Design review of a minibinder against a SnoaL-like domain-containing protein

The target, a SnoaL-like domain-containing protein from Bacteroidota: MRWLILIILIGLGSCMKPPSPTHSRQAIHLLLNNWHKAAATADEEVFFGSLTDDAIYLGTDPTERWTKSEFEEWSKTFFDRDTAWAFTPRDRVIYFSPDGKTAWFEELLDTWMGVCRGSGVLLLTKRGWKISHYHLALTIENDKMKDVIRVTQEK

The starting design, a minibinder of 67 residues: EVLEMTRKELEEFIEQKGEEVKKELEAADVFTSIYKEGDGYYAMFQYYDEDNELIGMERIPVKLKEE

The site on the target had two neighboring parts. One was a helical face, mostly polar and basic, that carried Arg25, Gln26, His29, Asn33, Asn34, His36 and Lys37 around the hydrophobic Leu30. The other was a largely extended stretch from Phe87 to Val93, including Pro89, Arg90, Asp91 and Arg92. The starting design could not be placed on the target with confidence. All structures and effects on binding were computed with a model rather than measured.

Round 1 changed methionine 57 to alanine in the binder's third strand, and predicted binding was essentially unchanged. The mutation cut a long, flexible side chain down to a methyl group, but neither version docked reliably, so there were no contacts to compare. The starting design remained the running best.

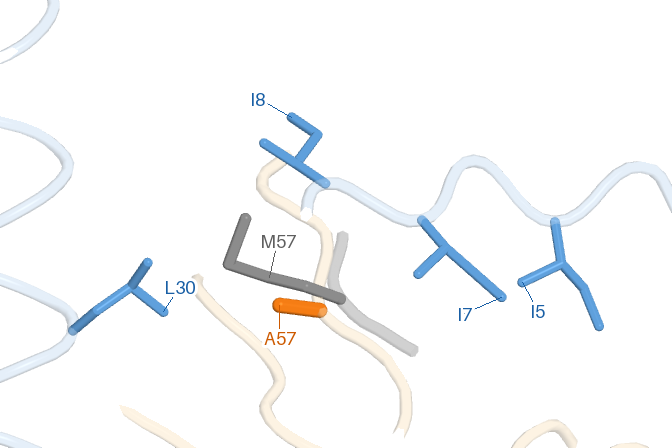
Methionine 57 to alanine, with the old side chain in gray, the new one in orange, and target Ile5, Ile7, Ile8 and Leu30 in blue. Throughout, dashed lines are the polar contacts of just the one model drawn; the text follows the consensus of the predictions, so the two can differ.

Round 2 paired isoleucine 34 to arginine with tyrosine 35 to glutamine, and the design ranked about level with the running best. Making these neighbors in the binder's first strand more polar left its position on the target unresolved, and neither mutation was kept.

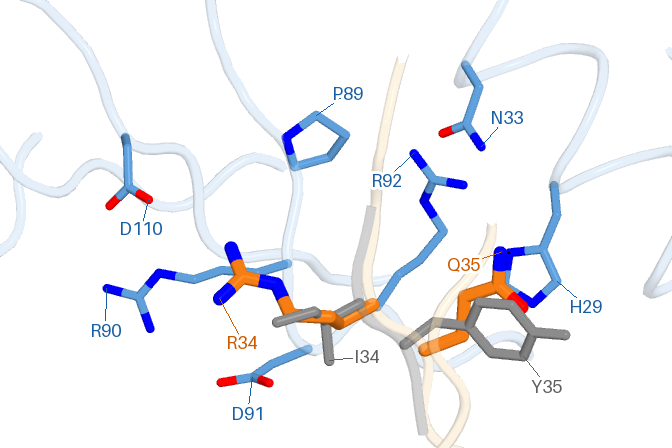
Isoleucine 34 to arginine and tyrosine 35 to glutamine, shown with target His29, Asn33 and Pro89 through Arg92.

In round 3, leucine 25 to lysine in the first helix came with phenylalanine 31 to valine in the first strand, and the pair underperformed in silico. One mutation put a charge in place of a hydrophobic group and the other removed an aromatic ring. Without a dependable complex, the loss could not be traced to either, and both were dropped.

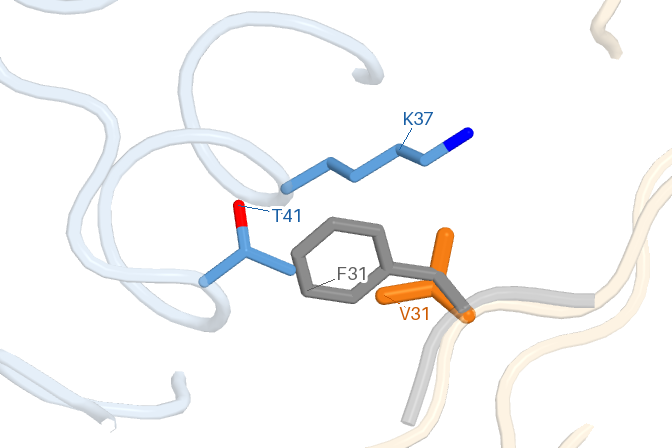
Phenylalanine 31 to valine with target Lys37 and Thr41, the old binder superimposed on the new pose.

Round 4, glutamate 24 to glycine, made no appreciable difference to the ranking. Glycine generally destabilizes helices, and this position lay in the binder's first helix, but the docking was too uncertain to interpret. Glu24 stayed.

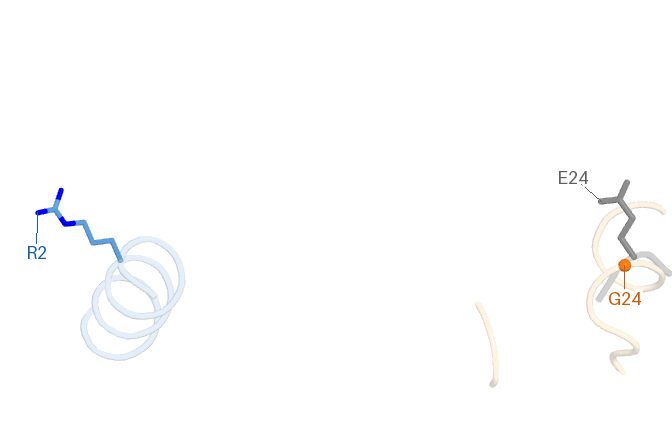
Glutamate 24 to glycine, shown with target Arg2.

Round 5 took tyrosine 48 to tryptophan in the second strand, and predicted binding was reduced. The new ring was bulkier and lacked the hydroxyl, although the still unsettled complex offered no contacts to explain the loss. The binder kept Tyr48.

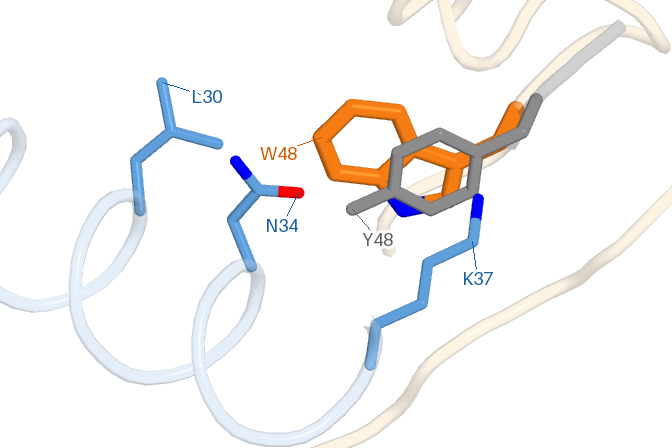
Tyrosine 48 to tryptophan, shown with target Leu30, Asn34 and Lys37.

Round 6 changed arginine 59 to serine in the third strand, and the design ranked far higher, becoming the running best. The binder now took up a well-defined position, yet Ser59 made no consistent contact with the target. The benefit therefore probably came from removing arginine, whose length or positive charge may have hindered the approach to the target's basic helical face.

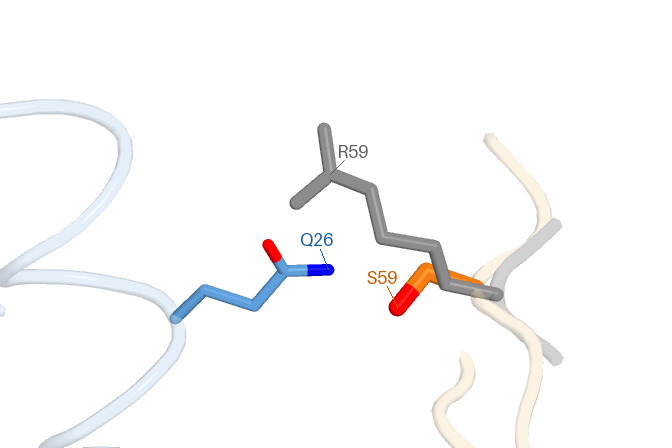
Arginine 59 to serine, shown with target Gln26.

With lysine 36 to isoleucine in round 7, predicted binding improved, and the mutation was carried forward alongside Ser59. Both residues, in the binder's first strand, lay against target Asp91 and Val93 and shared a main-chain hydrogen bond with target Arg92, so no new contact accounted for the gain. Isoleucine favors strand conformations and is hydrophobic, which may have steadied the backbone pairing and suited Val93 better.

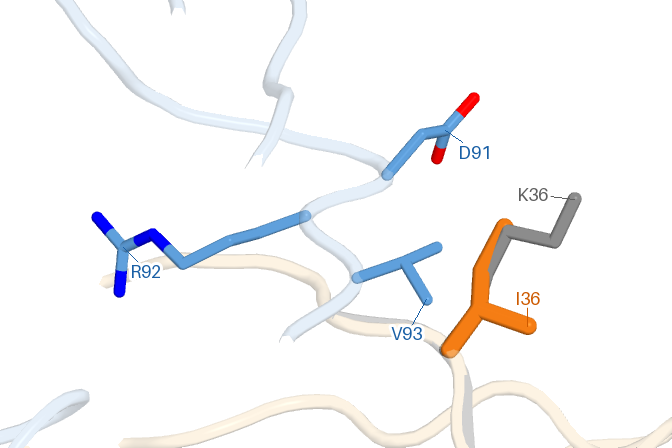
Lysine 36 to isoleucine, shown with target Asp91, Arg92 and Val93.

Round 8 combined serine 33 to glycine with methionine 44 to isoleucine, and the result ranked far lower. In the binder's first strand, Ser33 had hydrogen-bonded to target Asn33 and rested on Pro89, while Met44 in the second strand had leaned on target His29. Afterward the binder could no longer be placed reliably. Glycine may have loosened the strand, or the branched isoleucine may have fitted poorly. The effects were not separated, and both mutations were discarded.

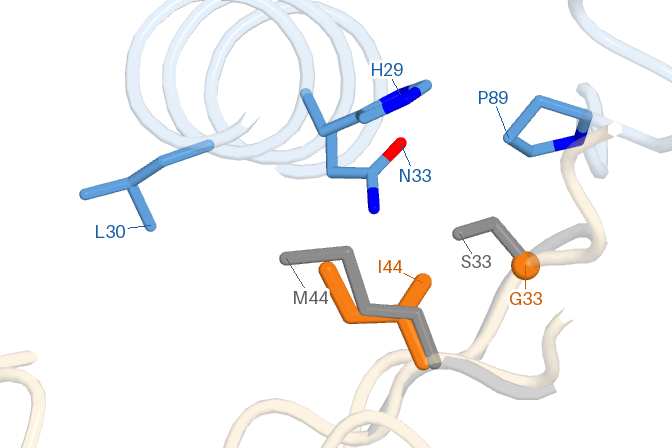
Serine 33 to glycine and methionine 44 to isoleucine, shown with target His29, Leu30, Asn33 and Pro89.

Leucine 54 to tyrosine, in round 9, left predicted binding about the same. This binder loop position met target Leu30 with either side chain, which suggested that the larger ring added little to a contact leucine already supplied. The running best was unaltered.

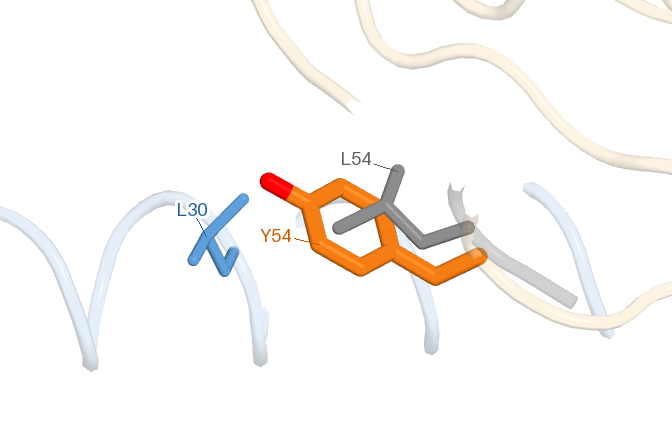
Leucine 54 to tyrosine, shown with target Leu30.

Round 10 brought isoleucine 34 to aspartate together with methionine 57 to threonine, and the design performed on a par with the running best in silico. Binder Ile34 had lain against target Arg90 and made main-chain hydrogen bonds with Pro89, Asp91 and Arg92. Asp34 kept all but the Pro89 bond and added one to the backbone of Asp91, while bringing its negative charge close to that residue's own. Binder position 57 only grazed target Gln26 and Leu30 in either form.

Elsewhere, binder Tyr41 gained a hydrogen bond and closer contact with target Asp91, and binder Glu11 approached the similarly charged target Asp110. Gains and costs may have cancelled, and pairing through the backbone plausibly made position 34 tolerant. Neither mutation was retained.

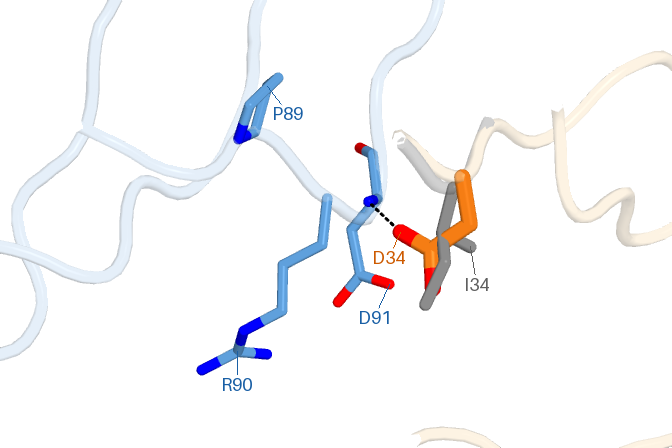
Isoleucine 34 to aspartate, shown with target Pro89, Arg90 and Asp91.

Round 11 changed tyrosine 41 to tryptophan in the second strand, and the variant ranked lower. Tyrosine had only brushed target Asp91, whereas tryptophan pressed against it, and binder Glu11 again came near target Asp110. Covering a carboxylate with a large, mostly nonpolar ring may have cost more than the added contact returned. Tyr41 stayed.

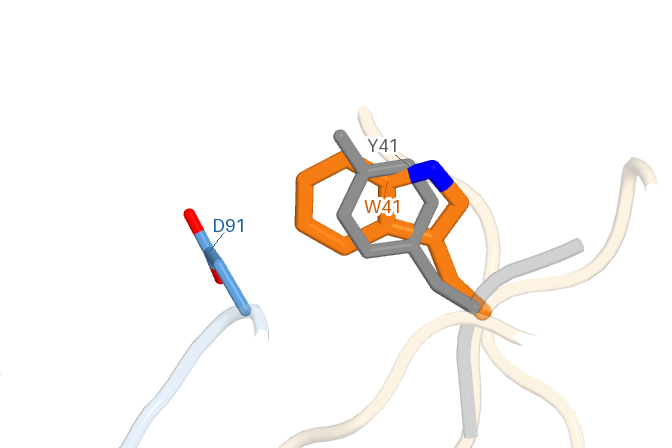
Tyrosine 41 to tryptophan, shown with target Asp91.

In round 12, phenylalanine 31 to serine reduced predicted binding sharply and was not kept. The ring had spanned both parts of the site, touching target Asn33, His36 and Lys37 on the helix as well as Pro89. Serine scarcely reached Lys37. Binder Asp29 also lost its packing against that lysine, and binder Ile34 lost its backbone bond to Pro89, so the ring appeared to hold the surrounding strand in place.

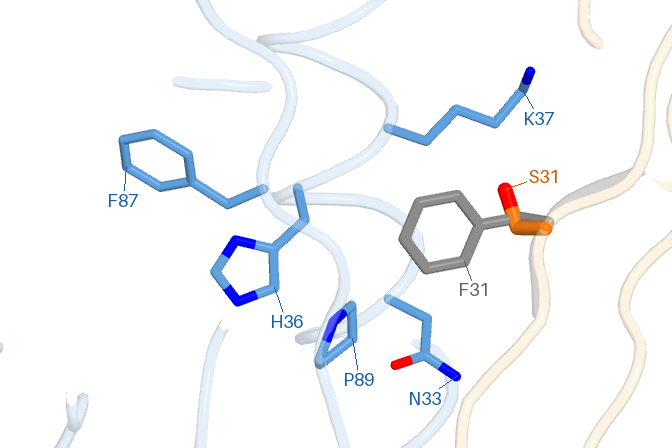
Phenylalanine 31 to serine, shown with target Asn33, His36, Lys37, Phe87 and Pro89.

Round 13 joined serine 33 to asparagine with glutamine 46 to glutamate, and the design underperformed by a wide margin in silico. The binder's new asparagine still touched target Pro89 but bonded to the backbone of target Arg90 instead of to target Asn33. In the second strand, Glu46 kept glutamine's contacts with target Leu30 and Asn33 but lost its hydrogen bond to Asn34.

Binder Tyr48 also lost its bond to target Asn34, and binder Asp29 and Ile34 gave up the same contacts as in the previous round. Crowding at position 33 or a partly buried charge at position 46 could each have disturbed the fit. Both mutations were dropped.

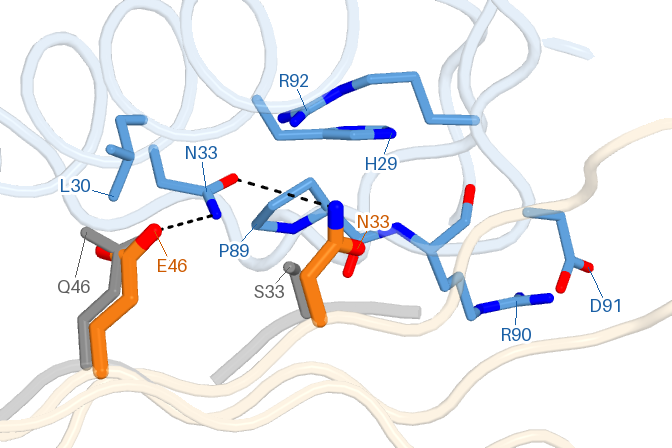
Serine 33 to asparagine and glutamine 46 to glutamate, shown with target Leu30, Asn33, Pro89 and Arg90.

Round 14 changed phenylalanine 31 to arginine, and the design ranked far below the running best. With the ring gone from its place among target Asn33, His36, Lys37 and Pro89, no reliable complex was predicted. Since neither a small polar residue nor a long charged one could stand in, the position seemed to need a broad nonpolar surface. Phe31 was retained.

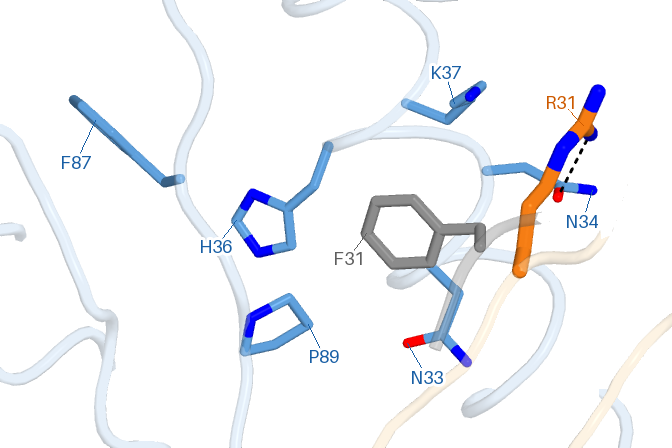
Phenylalanine 31 to arginine, shown with target Asn33, His36, Lys37 and Pro89.

Tyrosine 41 to arginine and tyrosine 48 to valine made up round 15, and predicted binding was greatly reduced. Binder Arg41 turned a glancing contact with target Asp91 into a salt bridge. Binder Val48, however, only skimmed target Leu30, where tyrosine had bonded to Asn34 and lain against Lys37. The whole binder shifted, its Phe31 leaving target His36 and Pro89 for Leu30. Either mutation could have driven the move, and the salt bridge evidently did not compensate. Neither was kept.

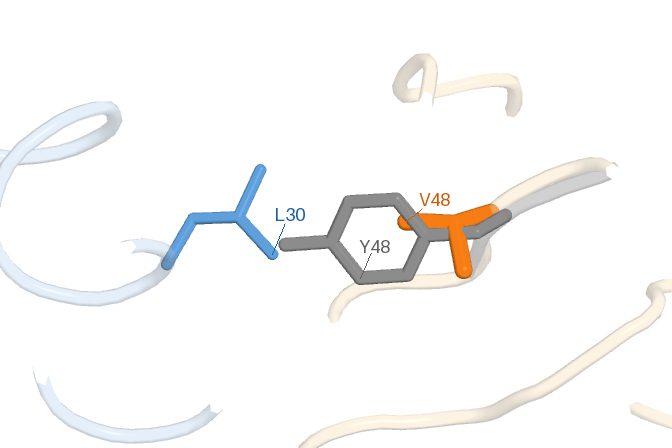
Tyrosine 48 to valine with target Leu30, the old binder superimposed on the new pose.

Round 16 combined lysine 17 to tyrosine with glutamine 46 to methionine, and the design outperformed the running best in silico, so both were kept. Position 17, in the binder's first helix, had no persistent target contact before or after. Binder Met46 stayed against target Leu30 and Asn33 while giving up glutamine's hydrogen bonds to Asn33 and Asn34. A nonpolar side chain beside Leu30 may have been worth more than those bonds, although an indirect contribution from Tyr17 could not be excluded.

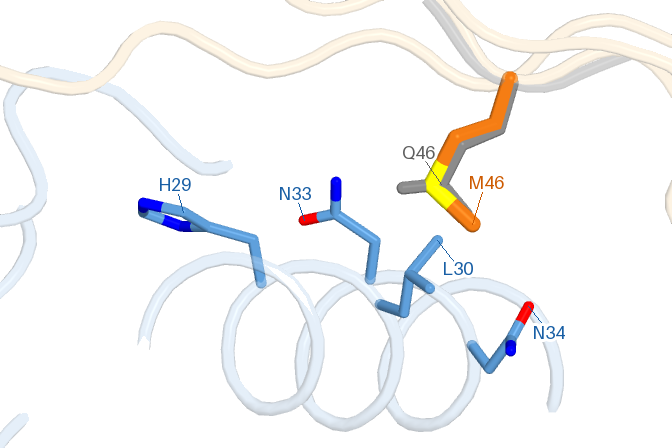
Glutamine 46 to methionine, shown with target His29, Leu30, Asn33 and Asn34.

That design was the best overall. It carried Tyr17, Ile36, Met46 and Ser59, ranked far higher than the start, and had a confidently predicted interface.

Its sequence: EVLEMTRKELEEFIEQYGEEVKKELEAADVFTSIYIEGDGYYAMFMYYDEDNELIGMESIPVKLKEE

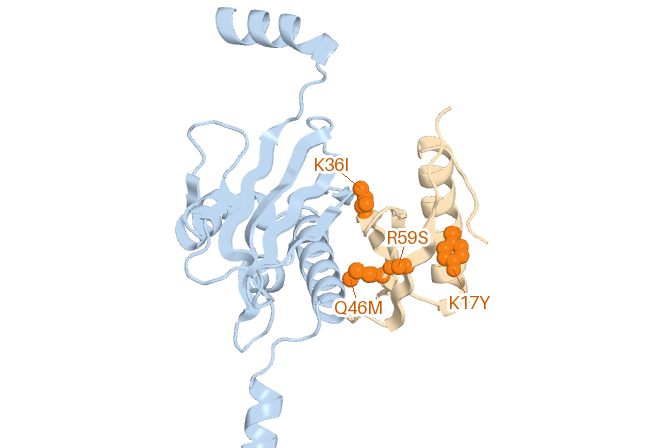
The whole final complex, with the target in pale blue, the binder in pale orange, and side chains that differ from the start as orange spheres.

The predictions favored a binder whose first strand paired with the target backbone between Pro89 and Arg92 through positions 34 and 36, with isoleucine preferred over lysine at 36. The clearest side-chain requirement was binder Phe31, bridging the target helix and Pro89. The favored design also had a small hydrogen-bonding Ser33 facing target Asn33, flexible nonpolar Met44 and Met46 over target His29, Leu30 and Asn33, and Tyr48 reaching target Asn34 and Lys37, although positions 33, 44 and 46 were changed only in paired mutations. At the edges, binder Arg7, Asp29 and Glu37 formed salt bridges with target Asp91, Lys37 and Arg25, respectively, none of them tested by mutation.

The predictions weighed against arginine at binder position 59, where a small serine did far better, against serine or arginine at 31, and against tryptophan at 41 or, less certainly, 48. They favored preserving the strand pairing and the seat of Phe31 over adding bulk or an isolated polar contact.